# Reading a nanobody interface on a DNA repair methyltransferase

A leucine sits at the end of a helix, with a phenylalanine in the loop just beyond it. What should a binder offer such a surface? The target is methylated-DNA--[protein]-cysteine S-methyltransferase, and the binder is a nanobody. The structures and binding outcomes here are all predictions, with no experimental measurements behind them.

Target sequence: MNVLNEAEMESKLKALGFSNFEINVLLEVYRIPMGETRTYSQIAETIGHRNASRAVGSAVRKNPFAPLIPCHRVVRKDGKIGNYSGEGGREQKRKMLKEEGINVEKLK

Starting nanobody: QLQLVESGGGLVQAGGSMRLSCAASGSISGSMMGWHRQAPGKQRELVAAIKEDLTVYDDSVKGRFTISRDNTKNTVYLQMNSLKVEDTAVYYCARFNLDPGDQPYWGQGTQVTVSS

In silico complex, binder last:
Amino acid sequence: MNVLNEAEMESKLKALGFSNFEINVLLEVYRIPMGETRTYSQIAETIGHRNASRAVGSAVRKNPFAPLIPCHRVVRKDGKIGNYSGEGGREQKRKMLKEEGINVEKLK
Amino acid sequence: QLQLVESGGGLVQAGGSMRLSCAASGSISGSMMGWHRQAPGKQRELVAAIKEDLTVYDDSVKGRFTISRDNTKNTVYLQMNSLKVEDTAVYYCARFNLDPGDQPYWGQGTQVTVSS
């Protein structure tokens, strides 16, 4: 999958029947730069639903475009790394974050 | 525990066709299913996804590849036509749209090699 602009990514998500909430979540994840992370609650707040961090997590797990939509950059507020919907699970997520320059030694 | 087993890969000449199958050990009804591929030295990427009758394709395969499903056989297919050397990769089947807390299920992959 080549790099897509946001409008093209939104169109593909709509074609798969994602809800407006889910699309907002996945596009916000799409915007996370390499070398940065966000928490589920930070994403929820950014999209205007600050109490919806669990629903954000559910949307992130449905991501079929990993790693183009970089769900590995979404982590838990409690310092745990969280799950990864792509191949390789939590250990692949840790590896990807380390390769991007994130200090993964603080993630459990 | 759901298992996904890919089959149908192998060697094919450019311009040829191949059909991949993904047999699930349980029901895939209601799930979003996808085919991904990983070429040497590249990241795994989505090729096609299907949820009920809704489909999406990577632009590089649109018009050449067709994803389909048979819920009575719990099987997902990828029909690949007009194959190119650039389609050479390990192809993985995946199930998404899981309950909270569940991880996605991935198959072990099937190699597709397109020779010139």

Numbering runs sequentially along each chain and follows no antibody scheme. Each step edits the current lead, the best design so far. At first that is the starting nanobody, which cannot be placed on the target with confidence.

## The CDR2 and CDR3 loops

What does the conservative pair L54I/T55S do in CDR2?

Result: it ranks worse than the start. Isoleucine moves a branch closer to the backbone and serine drops a methyl group, but neither design docks reliably, so contacts cannot explain the loss.

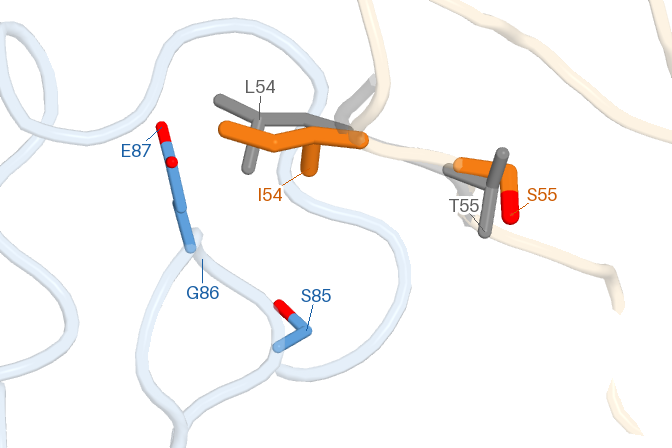
L54I/T55S near target S85, G86 and E87, with the old binder laid onto the new pose; old side chains are gray, new ones orange and target residues blue. Dashes in these pictures mark polar contacts in a single prediction; some don't hold up in repeat predictions, and the text doesn't count them.

How does V56Y, a larger side chain in the same loop, fare?

Result: predicted affinity is lower. A compact hydrophobic group becomes an aromatic ring with a hydroxyl, and the binding mode remains uncertain. V56 stays.

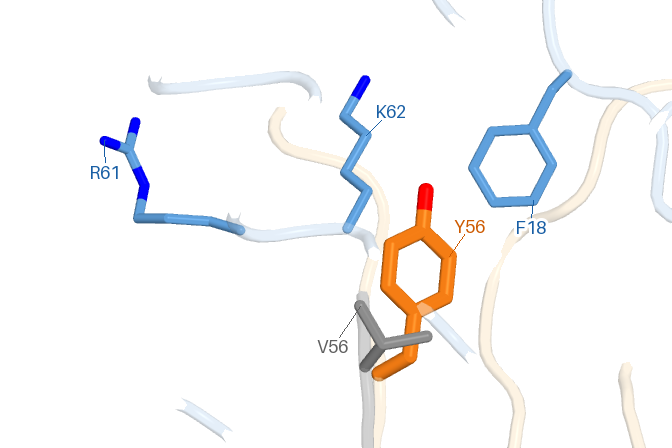
V56Y near target F18, R61 and K62, with the old binder laid onto the new pose.

What about N97E, which puts a negative charge into CDR3?

Result: the variant is inferior by the score. Glutamate is also longer than asparagine, and without a dependable pose we cannot tell whether length or charge matters.

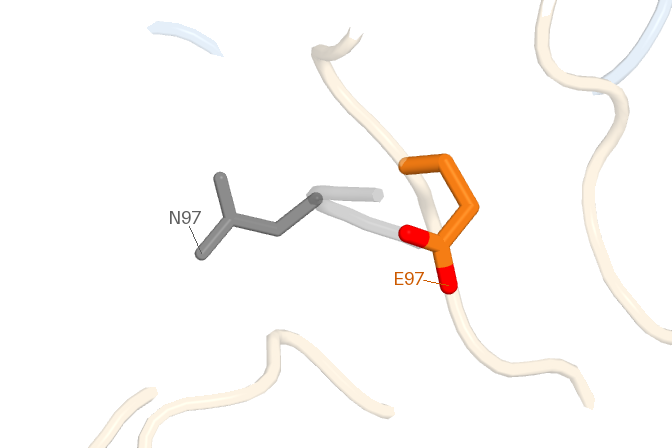
N97E, with the old binder overlaid on the new pose and no target residue close enough to draw.

And a shorter acid there, together with a bulky ring in CDR2, as I50W/N97D?

Result: a predicted loss. The placement is still unresolved, and the effects of the two edits cannot be separated. The start remains the current lead.

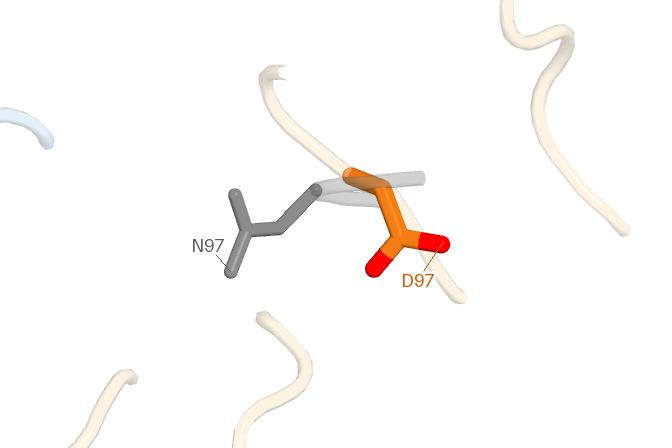
N97D, with the old binder overlaid on the new pose and no target residue in drawing range.

What happens with L54G/P100D, which changes the backbone freedom of both CDR2 and CDR3?

Result: a large predicted gain, and both edits enter the current lead. The nanobody now has a defined pose, in which G54 lightly brushes target A15 and L16, while D100 has no consistent partner. Glycine may let CDR2 approach the end of the helix, and losing proline may let CDR3 relax, but neither edit can take the credit alone.

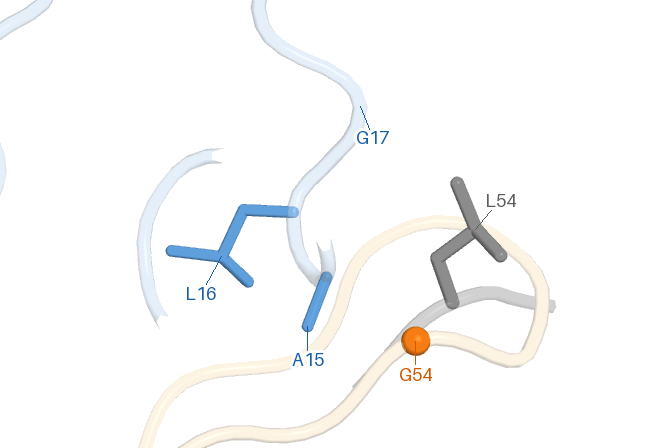
L54G beside target A15, L16 and G17.

## CDR3 and the CDR1 face

What does D102G, trading an acid for glycine, do in CDR3?

Result: it ranks far worse than the current lead. D102 has no lasting contact with the target, yet the pose becomes uncertain without it. Direct contacts do not explain this; the aspartate may help shape the loop, or glycine may loosen it too much.

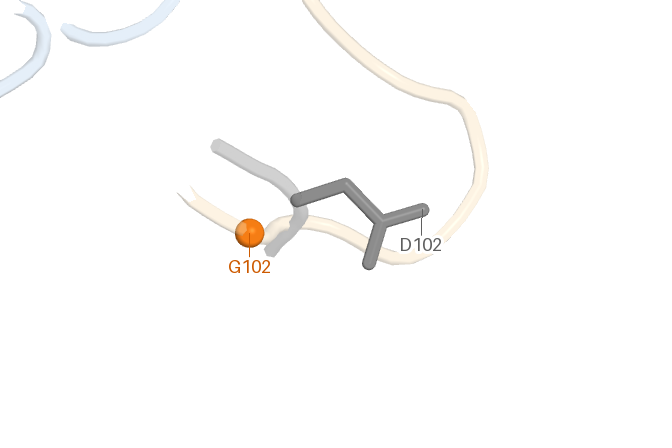
D102G, with no target residue close enough to draw.

How does M32Q, a polar side chain of similar length in CDR1, compare?

Result: predicted affinity is much lower. M32 lies against target L16, F18 and P64, a hydrophobic patch well suited to flexible, nonpolar methionine. With glutamine, no reliable pose remains, probably because its amide would have to shed water without finding good hydrogen-bond partners.

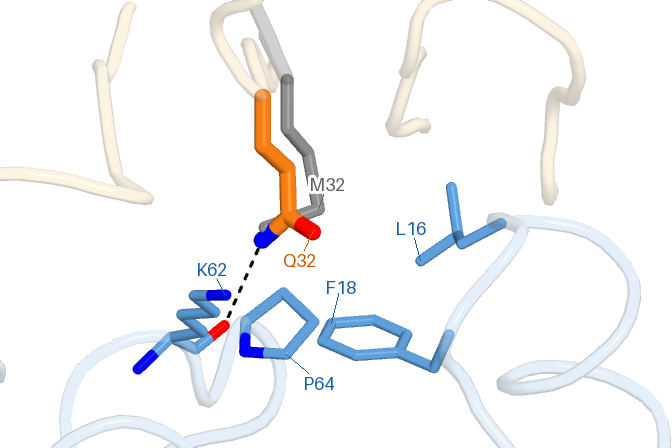
M32Q among target L16, F18, K62 and P64.

What if proline returns to CDR3 alongside the glycine, as D100P/D102G?

Result: a predicted loss. Neither aspartate holds a steady target contact in the current lead. The variant docks differently, with P100 grazing target L4 and E8 and the G102 backbone hydrogen-bonding to target K12. These new contacts belong to another arrangement, so they cannot simply be added to the old interface.

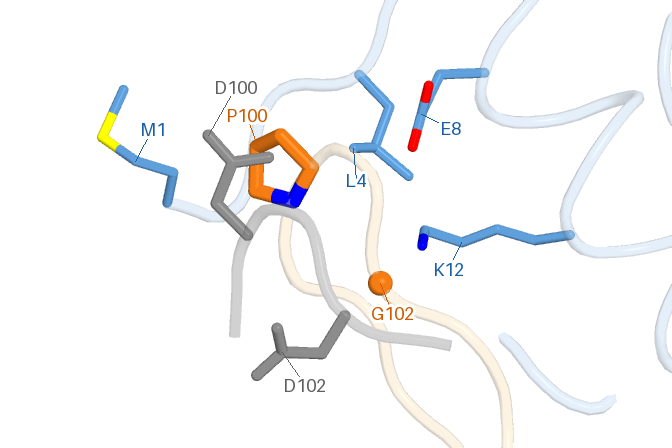
D100P/D102G near target M1, L4, E8 and K12, with the old binder laid onto the new pose.

Further along CDR3, what does P104Q bring?

Result: it ranks about the same, and P104 stays. Proline rests against target S85. Glutamine keeps that contact and adds a hydrogen bond to the backbone of target N63. The bond may only repay the cost of taking a flexible, polar side chain out of water.

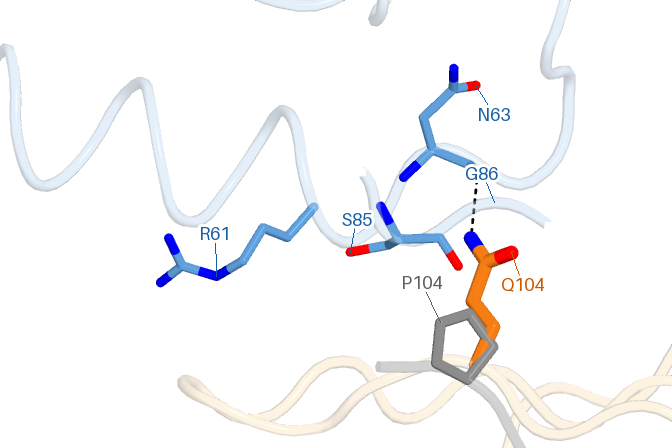
P104Q near target R61, N63, S85 and G86.

## CDR2 and its neighbouring loops

What follows from Y57R/D100N, which adds a positive charge to CDR2 and removes a negative one from CDR3?

Result: the pair is far inferior by the score. Y57 lightly touches target K12 and D100 has no regular partner; after the edits, the docking is uncertain. Arginine near that lysine could be repelled, although the change at position 100 may also contribute.

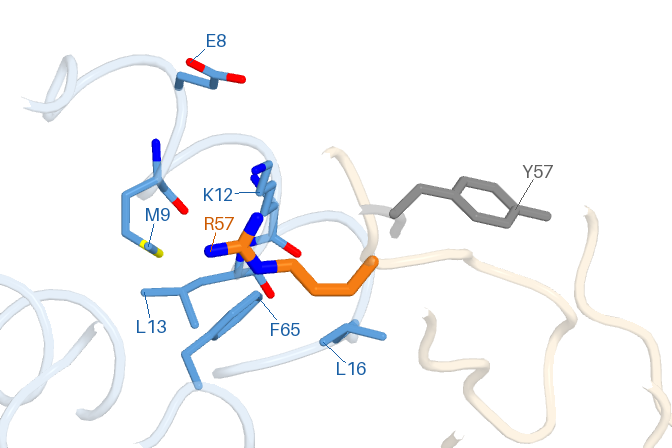
Y57R laid onto the earlier pose, near target E8, K12, L16 and F65.

How much does I50L, a swap between isomers in CDR2, matter?

Result: a large predicted loss. I50 makes only glancing contact with target L16, yet the leucine variant has no trustworthy placement. So slight a contact hardly explains the outcome. Isoleucine's branching may instead support the local shape of the nanobody.

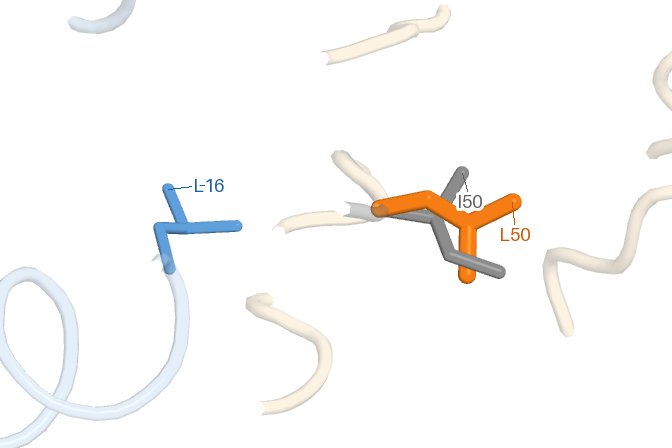
I50L laid onto the earlier pose, beside target L16.

What about M32N/Q103Y, with a short amide in CDR1 and an aromatic ring in CDR3?

Result: it ranks far worse. In the current lead, M32 covers target L16, F18 and P64, while Q103 skims target Y84 and S85. The variant cannot be placed reliably. This echoes M32Q and suggests that the patch disfavours amides, though Q103Y may share the responsibility.

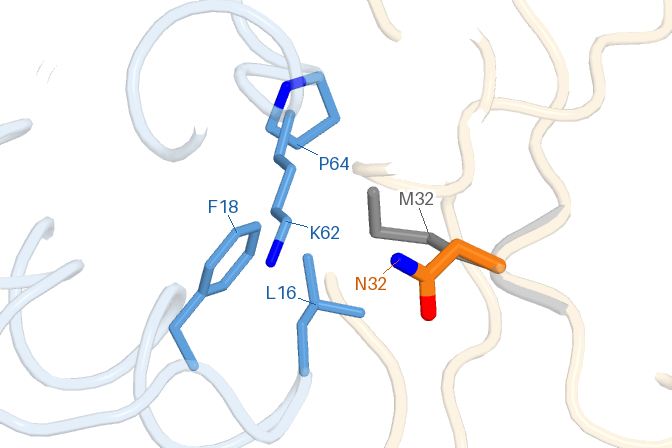
M32N laid onto the earlier pose, among target L16, F18, K62 and P64.

What does K51R/P104Q do, pairing a different base in CDR2 with glutamine in CDR3?

Result: predicted affinity is essentially unchanged, and neither edit is kept. Like K51, R51 leans on target L16, and it also hydrogen-bonds to that residue's backbone. Q104 retains the packing against target S85, this time without the bond to N63. Since P104Q alone is also neutral, the arginine's extra bond seems to add little.

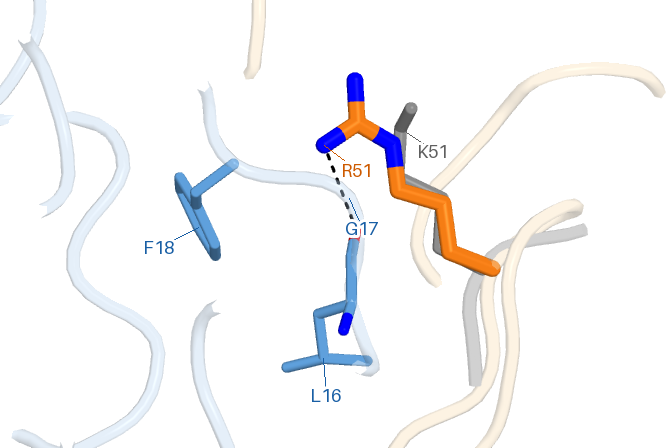
K51R beside target L16, G17 and F18.

How does an acid in CDR2 fare, as Y57D?

Result: predicted affinity is far lower. Tyrosine's light contact with target K12 gives way to an unresolved pose, even though aspartate could in principle pair with lysine. Variants with either charge at position 57 have now lost heavily, which suggests that the bulk or shape of the ring matters.

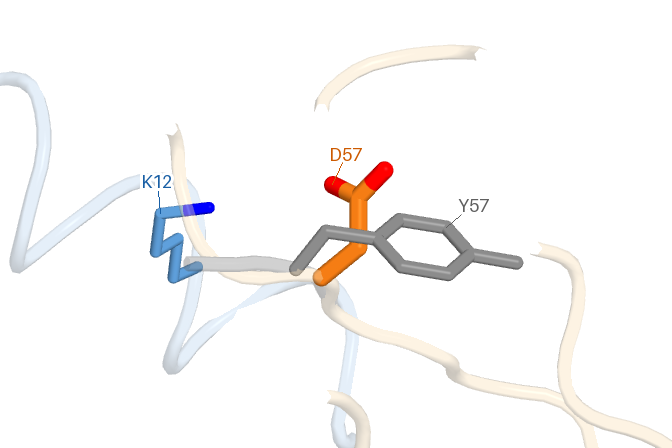
Y57D beside target K12.

What happens when G54W replaces the smallest residue in CDR2 with the largest?

Result: the variant is far inferior by the score. G54 just reaches target A15 and L16, and with tryptophan there is no clear binding mode. The end of the helix may leave little room, or the loop may need backbone angles that favour glycine. Both readings fit the uncertain poses seen with leucine and isoleucine here.

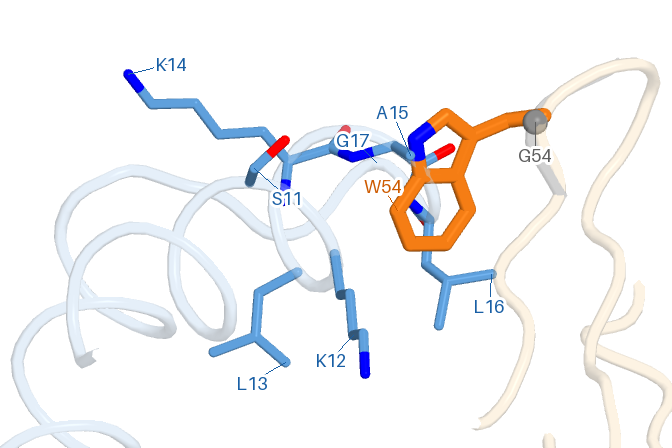
G54W laid onto the earlier pose, beside target residues S11 through G17.

## CDR3 and the surface around target R61 and S85

What comes of T55D/G101P, an acid in CDR2 and a proline in CDR3?

Result: a large predicted loss. T55 grazes target A15 and G101 grazes target R61, whereas the variant has no settled placement. Proline could distort CDR3, or aspartate could sit poorly beside the nonpolar alanine. This step cannot distinguish the two.

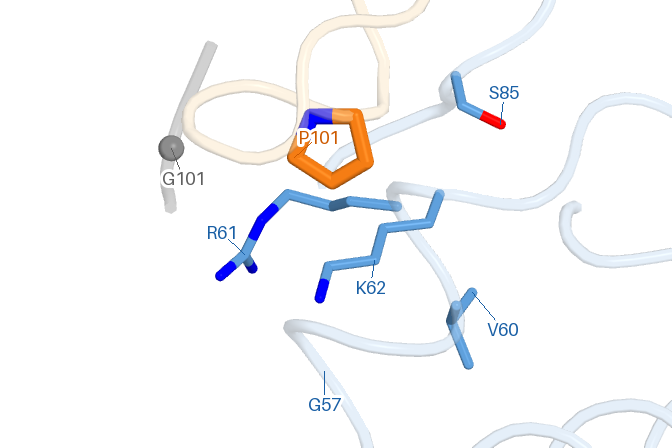
G101P laid onto the earlier pose, near target V60, R61, K62 and S85.

What does Q103L, a nonpolar replacement in CDR3, change?

Result: it ranks about level with the current lead, so Q103 stays. Glutamine only skims target Y84 and S85, while leucine packs against target R61 and S85. Elsewhere, the backbone of binder Y57 gains a hydrogen bond to target K12. Closer contact does not translate into higher predicted affinity here.

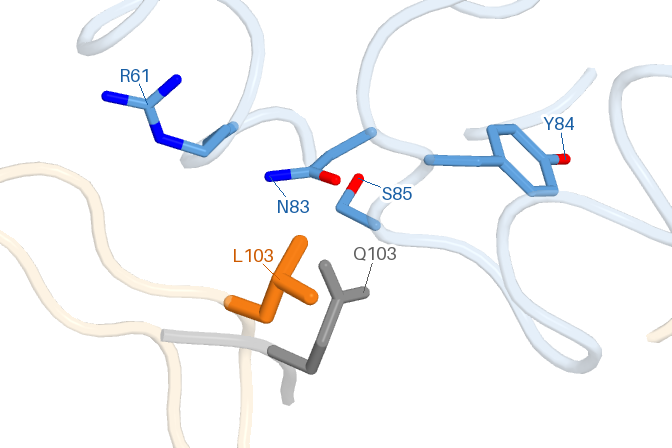
Q103L near target R61, N83, Y84 and S85.

And how does P104H, a polar aromatic ring at the next position, fare?

Result: it is far superior by the score and becomes the current lead. Where proline meets only target S85, histidine packs against both K62 and S85 and hydrogen-bonds to the backbone of target N63. Binder W106 also settles against target G86, and the backbone of binder Y57 bonds to target K12.

The N63 and K12 bonds have each appeared in earlier steps without a predicted gain. The likelier explanation is therefore the added packing, or the way a rigid ring lets these contacts form together.

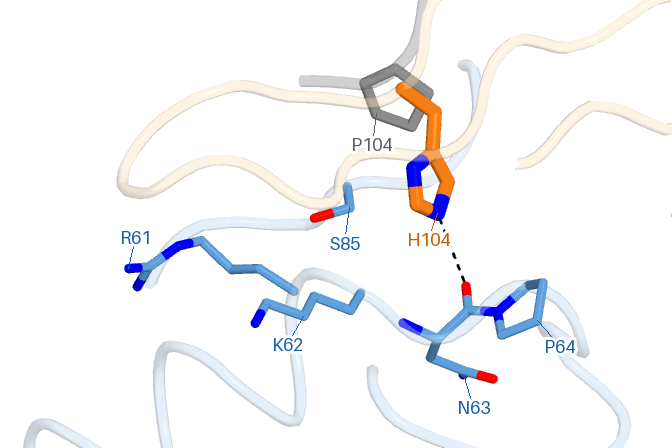
P104H among target R61, K62, N63, P64 and S85.

## The whole interface

The best design overall carries L54G/P100D/P104H. It ranks far better than the start, and its interface is predicted with confidence.

Final nanobody: QLQLVESGGGLVQAGGSMRLSCAASGSISGSMMGWHRQAPGKQRELVAAIKEDGTVYDDSVKGRFTISRDNTKNTVYLQMNSLKVEDTAVYYCARFNLDDGDQHYWGQGTQVTVSS

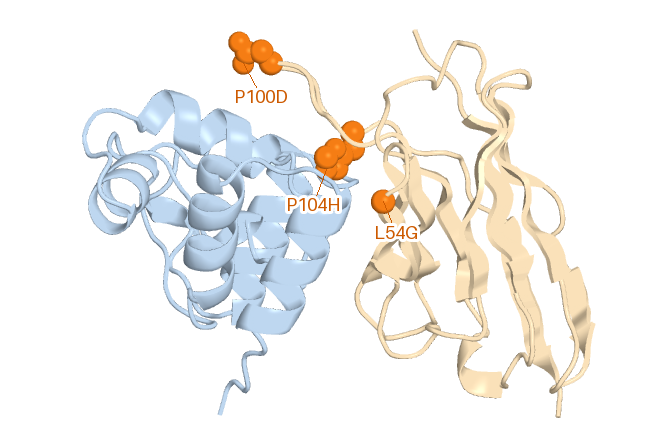
The final complex, with the target pale blue, the binder pale orange and the side chains that differ from the start as orange spheres.

So what does this target want from a binder? At its L16, F18 and P64 patch, the predictions favour nonpolar cover. Binder M32 reaches all three, while A49, K51 and V56 gather around target L16 and binder F96 rests on target P64. Beside target K62, N63 and S85, they favour histidine at binder position 104, a ring that can both pack and hydrogen-bond.

Charged pairs complete the modelled site: binder D100 now forms a salt bridge with target R61, binder R44 with target E87, and binder D59 with target K12, though D59 also lies near the like charge of target E8. The framework contributes further, with H36 bonding to the backbone of target P64, and Q43, L46 and W106 meeting target P67, F65 and the G86–E87 stretch, respectively. No step tests these framework positions.

The predictions also favour keeping binder I50, G54, Y57 and D102, whose importance their modest or absent contacts would not suggest. They argue against amides at position 32, bulk at 54, charge at 57 and glycine at 102. Arginine at 51 and leucine at 103 appear tolerated, but an extra hydrogen bond or contact does not by itself promise higher predicted affinity.